# A minibinder against the chi subunit of DNA polymerase III

The target is DNA polymerase-3 subunit chi from Hyphomicrobiales: MTEVLFYQMTSQPLEKALPALLEKCLERKWKVVVQAAAPERIAALDDALWTYSDDSFLPHAADGDGAEETIWLTTTELNPNGAHVRVLVDGAQPPDLASYARALILFDGHDPEALDATRAQWRTLKSAGHEVTYWRQAEDGRWKREA

The starting design is a 68-residue minibinder: QLSIKQQLRIKTIGRRFYKKNIAPFLSPEDAKAIDSIFVSIQQELLDKLYAGKGDDDDDFIDDLNKNQ

This is the structural model for those sequences.
């Protein structure tokens, strides 16, 4: 079974929350696939990861076949680098998660359509037998468990 | 002279340039062999950067919250 974590972003935008999550993944020596719903969003996230810090860097790629990447950004459902962690952003629909140890679903807590879509994803993934938890971002940026 | 993170950035830039502008003009064997050198260097730098860090799934959210 896959541990699925829902991250409701409120006090920080995706461009800040995502690099922080990815740094913690790499500290654990995890490989990651980041899935977004649109190519324009992949391009924007690629740029954000190049510029998020003057003192830090996350090796990543959005092009190629993804096979030898630590962090691969894609709109596809593929897992070419054999990642056990999948991060879904911007409303991307989760593929079959059975091969992953962990899925991280980040969504905009200020968008009513994102909230509704996330509730539907929660029900679907819980019904599929995954262990799901829900985390809300507090005003100070900390993640607090809601469910 | 350069930090490990700066070295990772430079190597990632070089690998991106290589894959876009040089690899298409090589045999698949040669392109893969050269890319493997980039990948090995990247992995060595990551190993150095995160030396002493373990795979501890139970602390992930706590670690994330430490610097928020």
């Amino acid at each position: 079974m896959t541990e699925v974590l829902f991250y409701q972003m409120t006090s920080q935008p995706l461009e800040k929350a995502l690099p922080a999550l990815l740094e913690k993944c790499l500290e654990r020596k995890w490989k990651v696939v980041v899935q977004a719903a649109a190519p324009e969003r992949i391009a924007a996230l690629d740029d954000a990861l190049w510029t998020y810090s003057d003192d830090s860097f996350l090796p990543h790629a959005a092009d190629g076949d993804g096979a030898e990447e630590t962090i691969w950004l894609t709109t596809t459902e593929l897992n070419p680098n054999g990642a056990h962690v999948r991060v879904l952003v911007d409303g991307a629909q989760p593929p079959d998660l059975a091969s992953y140890a962990r899925a991280l679903i980040l969504f905009d807590g200020h968008d009513p359509e994102a909230l509704d879509a996330t509730r539907a994803q929660w029900r679907t993934l819980k019904s599929a037998g995954h262990e799901v938890t829900y985390w809300r971002q507090a005003e100070d940026g900390r993640w607090k468990r809601e469910a | 002279q350069l930090s490990i993170k700066q070295q990772l950035r430079i190597k990632t830039i070089g690998r991106r340039f290589y894959k876009k502008n040089i690899a298409p003009f090589l045999s698949p064997e040669d392109a893969k062999a050269i890319d493997s050198i980039f990948v090995s260097i990247q992995q060595e730098l990551l190993d150095k950067l995160y030396a002493g860090k373990g795979d501890d799934d139970d602390d992930f959210i706590d670690d994330l919250n430490k610097n928020q």

The binder's first helix lies against the target's W50 and the loop carrying S56 and F57. Its second helix passes the target's P59, T70 and L26, leading into a loop beside R28 and K29. Its third helix meets a largely hydrophobic patch around the target's Y7, L21, W135 and W143.

Every structure here is modelled, and every verdict on binding is a prediction from that model, not a measurement. Each mutant is compared with the reference, the best design so far, which is initially the starting design.

## The first two helices

The mutant with Q42->I and L46->M is a poorer predicted binder than the reference. Both new side chains still rest on the target's P59, and methionine also keeps the contact with T70. Isoleucine, however, cannot replace glutamine's hydrogen bond to T70, a possible cost that the pairing leaves unconfirmed.

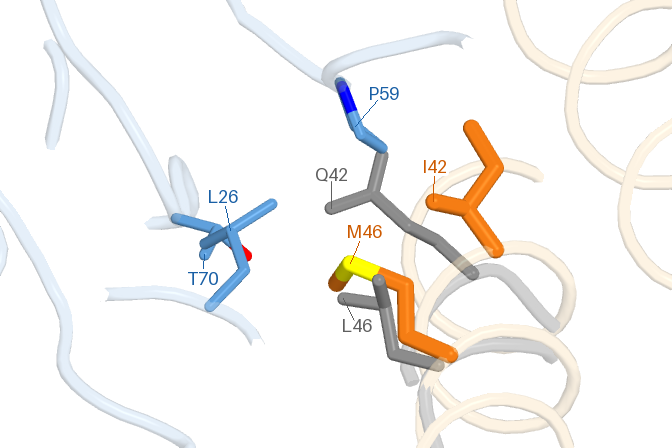
Q42->I and L46->M near the target's L26, P59 and T70, with old side chains gray, new ones orange and target residues blue. These views use one predicted model apiece and draw its polar contacts as dashes; the text follows the consensus of the predictions, so the two can differ.

With L8->V and R9->K in the first helix, the modelled interaction gets weaker. Valine gains packing on the target's P59, but lysine keeps only the contact with F57, losing arginine's hydrogen bonds to the backbone of W50, S53 and S56. Arginine's broad guanidinium group can reach several carbonyls at once, so its loss is the likelier cause.

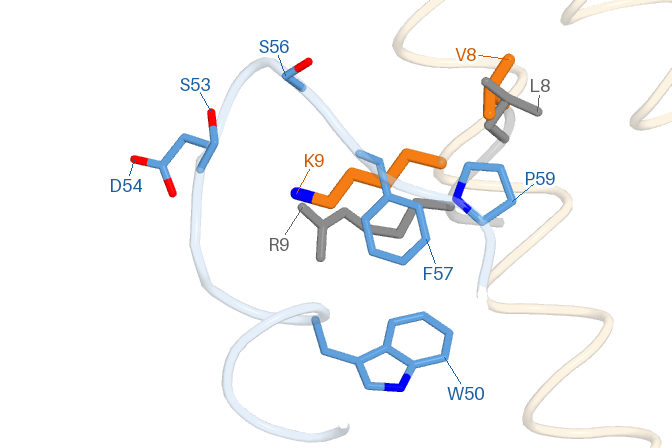
L8->V and R9->K beside the target's W50, S53, S56, F57 and P59.

Combining L8->W with Y50->H scores far below the reference. Originally, the binder's L8 only grazes the target's F57 and P59, while its Y50 lies on L26 and E27 and makes a backbone hydrogen bond to K29. The mutant cannot be placed reliably on the target, so no new contacts are available to explain the drop.

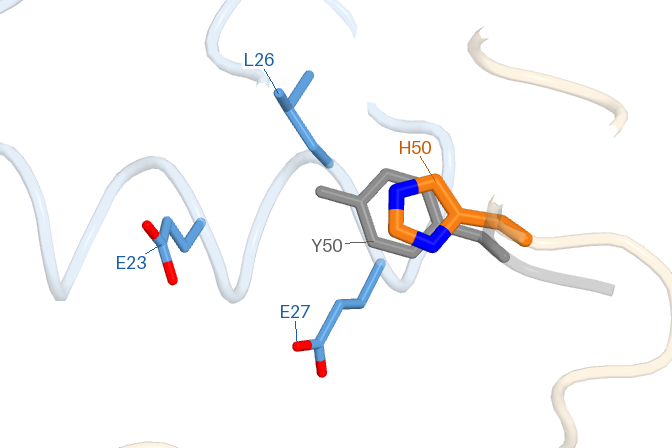
Y50->H near the target's E23, L26 and E27.

## The third helix and the hydrophobic patch

F60->M leaves predicted binding about the same. Phenylalanine sits among the target's L21, K24, C25, R28, W30 and L104, and methionine retains these partners except L21 and C25. A flexible hydrophobic chain apparently serves about as well as the ring, but the reference keeps F60.

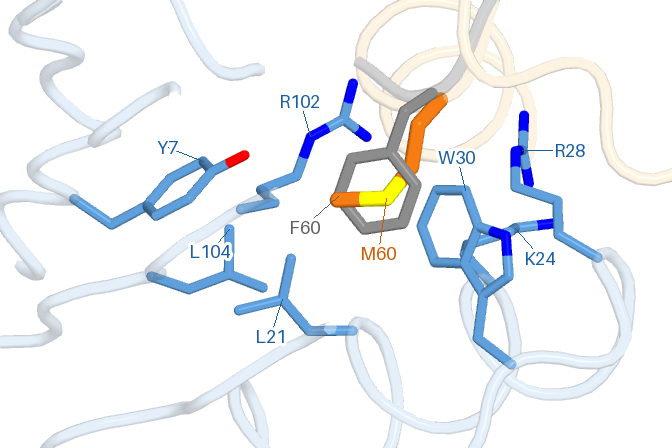
F60->M among the target's L21, K24, R28, W30 and L104.

The predicted effect of I61->T is positive. Isoleucine packs against the target's L5, Y7 and W135; threonine gives up L5, reaches W143 and hydrogen-bonds to Y7. Its hydroxyl plausibly suits the tyrosine while its methyl group preserves packing, though contacts in the binder's preceding loop also rearrange. This mutant becomes the reference.

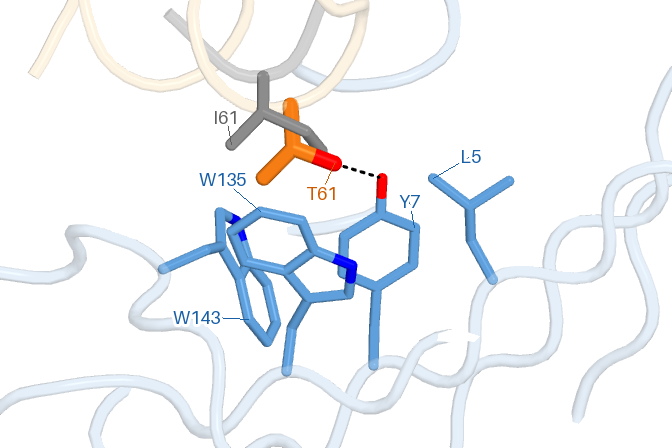
I61->T beside the target's L5, Y7, W135 and W143.

## The binder's ends and the P59 contact

Together, K5->L and N67->G have a neutral predicted effect. Near the binder's N-terminus, leucine trades lysine's salt bridge to the target's E23 and hydrogen bond to S56 for packing along D55, S56 and F57. Near the C-terminus, glycine loses asparagine's contact with the target's K24. Gains and losses may cancel, and neither change is kept.

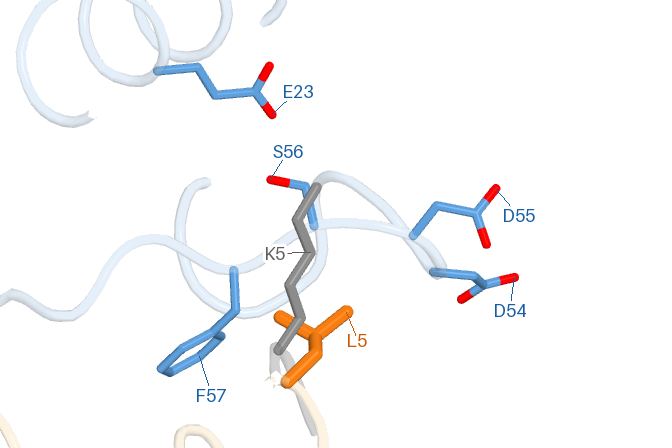
K5->L near the target's E23, D55, S56 and F57.

Q42->S makes a poorer predicted binder. Glutamine reaches from the second helix to pack on the target's P59 and hydrogen-bond to T70, whereas serine makes no lasting contact. It is polar too, but probably too short to bridge the gap.

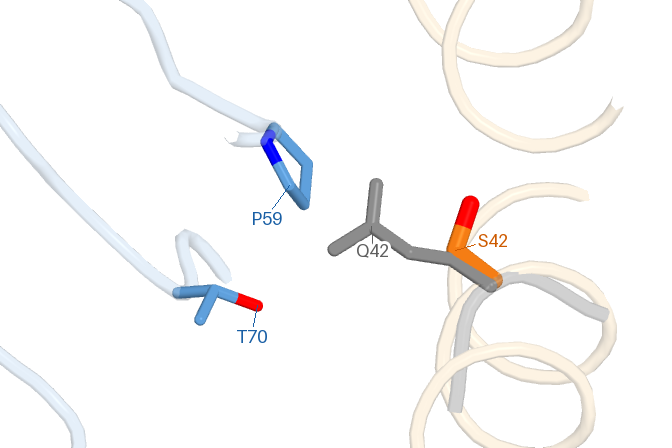
Q42->S facing the target's P59 and T70.

## Around the target's K24 and F57

The modelled interaction weakens with F60->W and D63->W in the third helix. Tryptophan at 60 picks up the target's R102 but loses L21, R28 and W30. Tryptophan at 63 lies on the target's K24 and E27, without aspartate's salt bridges to K24 and R28. Poor fit, lost charge pairing or both could be responsible.

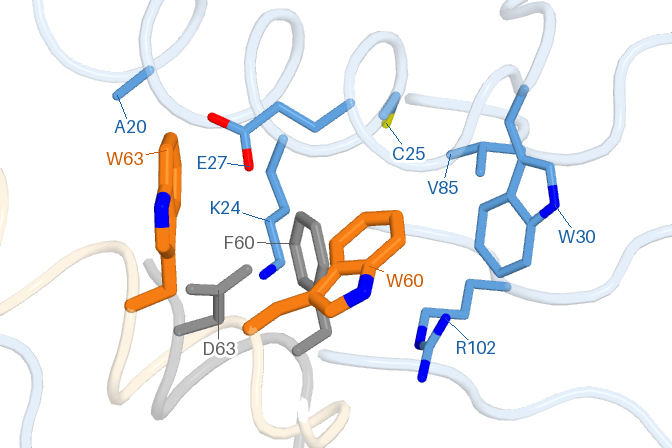
F60->W and D63->W near the target's K24, C25, E27, W30 and R102.

In the first helix, K5->R with T12->V scores below the reference. Arginine keeps the positive charge but not lysine's bonds to the target's E23 and S56, resting on F57 instead. Valine adds the target's P59 to threonine's contacts with W50 and F57. Nearby, the binder's R9 and I13 lose contacts with W50, and its R16 loses a salt bridge to D46, so the helix may sit less well.

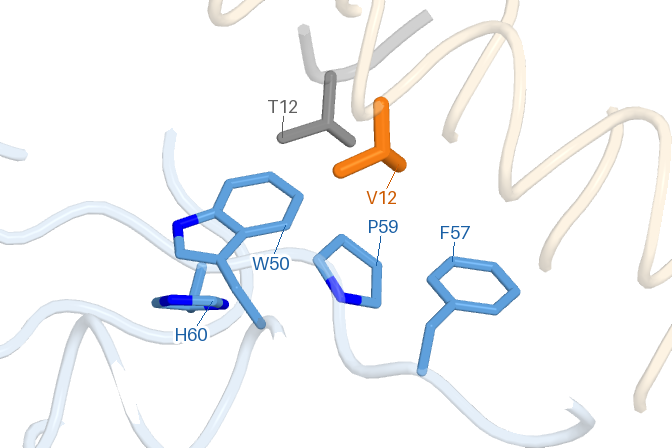
T12->V against the target's W50, F57, P59 and H60.

## The third helix and the tail

For D63->P, the predicted effect is negative. The salt bridges to the target's K24 and R28 disappear, and this position now lies against Y7, W135 and W143. Proline lacks both the charge and the backbone NH that a helix relies on, so it may distort or displace this segment.

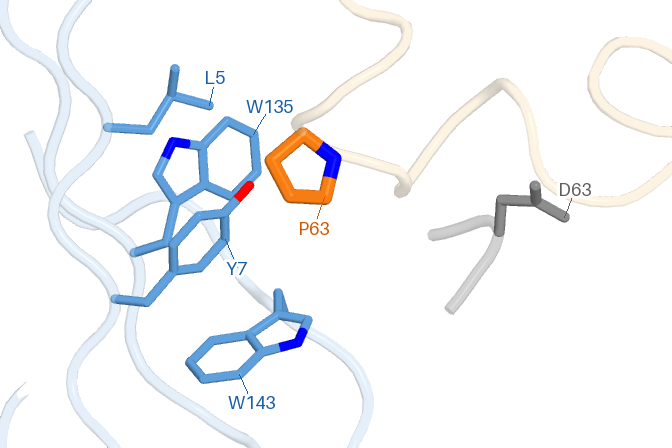
D63->P near the target's L5, Y7, W135 and W143, with the old binder laid onto the new pose.

N67->V scores level with the reference and is not kept. Asparagine in the binder's tail rests on the target's K24, which valine only brushes. The binder's D63 also loses its salt bridge to K24, suggesting that these particular contacts are dispensable.

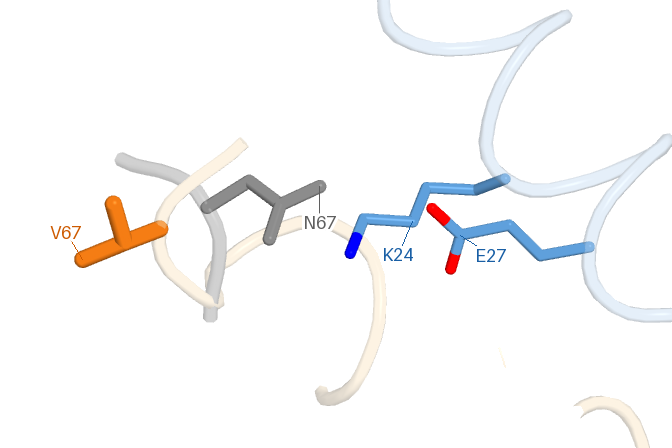
N67->V near the target's K24 and E27.

With L64->F, the modelled interaction is essentially unchanged. Leucine contacts the target's K24 and W143; phenylalanine keeps W143 and exchanges K24 for Y7, A20 and L21, while the binder's T61 loses touch with W143. The ring seems to fit without a net benefit, and L64 stays.

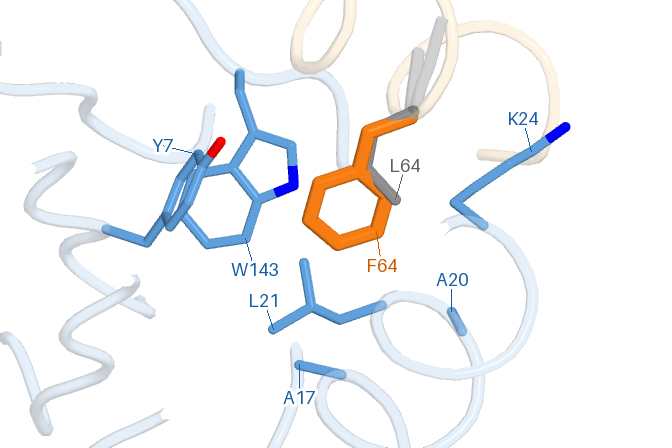
L64->F among the target's Y7, A20, L21, K24 and W143.

## The connecting loop and the first helix

K53->Q in the binder's loop scores below the reference. Glutamine still packs on the target's E27, but the backbone hydrogen bond to K29 is gone. Since that bond does not involve the side chain, the loop may have shifted. The explanation is incomplete, because the K5->L, N67->G mutant loses the same bond with no net penalty.

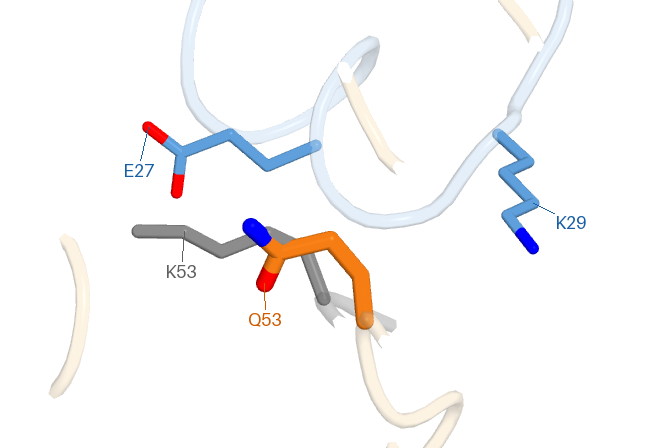
K53->Q beside the target's E27 and K29.

The mutant carrying R9->Y and K53->R is a poorer predicted binder. Tyrosine packs on the target's W50 and F57 but makes none of R9's hydrogen bonds to the target backbone. Arginine at 53 forms a salt bridge with the target's E27, yet approaches the like-charged R28 and loses the bond to K29. Either change could account for the decline.

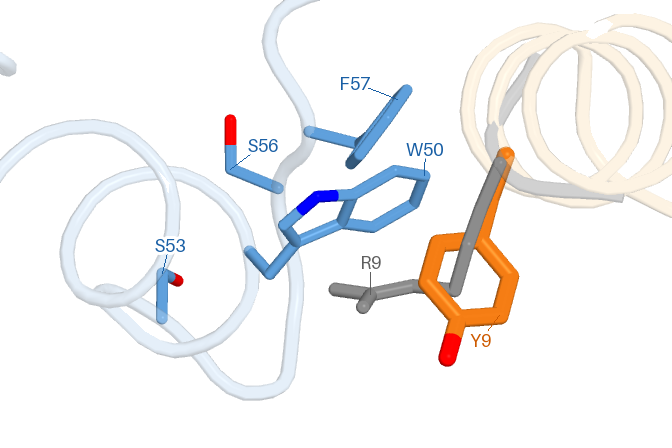
R9->Y near the target's W50, S53, S56 and F57.

With K5->I and D59->E, the modelled interaction gets stronger. Isoleucine packs on the target's D55 and S56, giving up lysine's polar bonds. In the loop, aspartate sits near the target's like-charged E3, whereas glutamate only skims R28. Reduced repulsion may help, but neither change is tested alone. Both enter the reference.

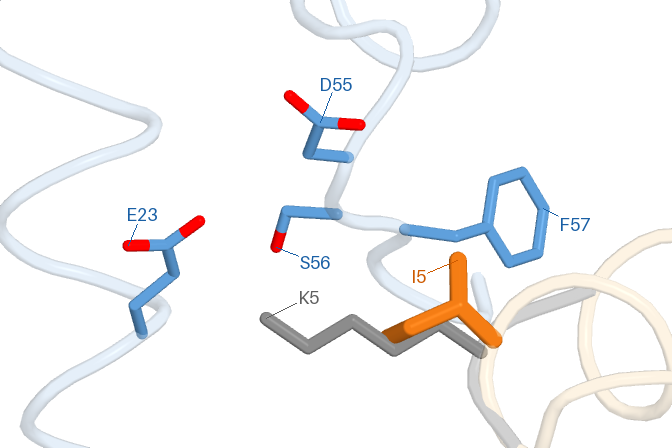
K5->I near the target's E23, D55, S56 and F57.

R16->S with Y18->H, both in the first helix, scores above the reference. Serine hardly reaches the target's D63 and gives up arginine's salt bridge to D46, packing on W50 and hydrogen bond to the H60 backbone. Neither residue at 18 makes steady contact. Elsewhere, the binder's R15 gains a hydrogen bond to the target's A67 backbone and its K19 pairs with the target's D63, while its Q42 loses P59 and T70. The helices may settle differently, but the contacts do not clearly explain the gain. Both changes are kept.

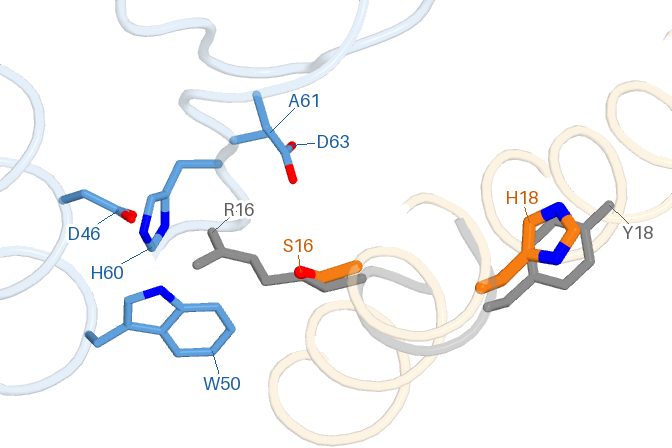
R16->S and Y18->H near the target's D46, W50, H60, A61 and D63.

## What this target wants

The best design carries K5->I, R16->S, Y18->H, D59->E and I61->T. It is a far better predicted binder than the start, with a confidently modelled interface.

Its sequence is: QLSIIQQLRIKTIGRSFHKKNIAPFLSPEDAKAIDSIFVSIQQELLDKLYAGKGDDDDEFTDDLNKNQ

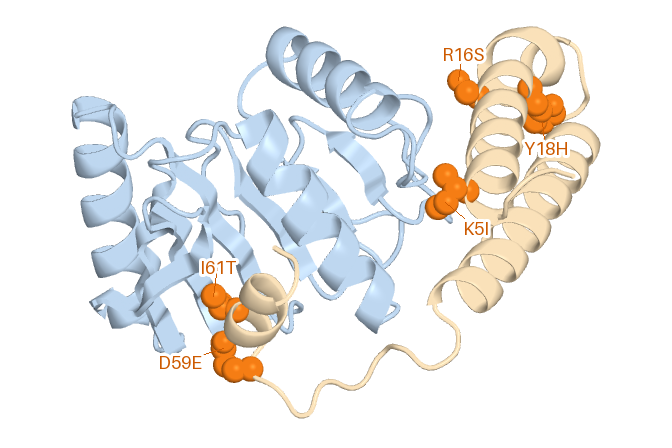
The whole final complex, with the target pale blue, the binder pale orange and side chains that differ from the start as orange spheres.

On the binder's first helix, the predictions favor R9 bonding to the target backbone at W50, S53 and S56, although its replacements are only tested alongside other changes. The binder's T12 and I13 cover W50, and its R15, K19 and K20 face the target's acidic D63 and E69. Isoleucine at 5 and serine at 16 are favored only together with their partner changes.

In the middle, the binder's L46 rests on the target's P59 and T70, and its Y50 and K53 lie along L26, E27 and K29. Lysine is preferred to glutamine at 53. Glutamine is preferred to serine at 42, though its contacts are absent from the final model. The binder's E59 ends up near the target's E3, so that repulsion is not resolved.

On the third helix, the predictions favor hydrophobic side chains at 60 (phenylalanine or methionine) and 64 (leucine or phenylalanine), threonine at 61 to hydrogen-bond with the target's Y7, and aspartate at 63 facing its K24 and R28. They argue against proline at 63, paired tryptophans at 60 and 63, and above all the combination of L8->W with Y50->H.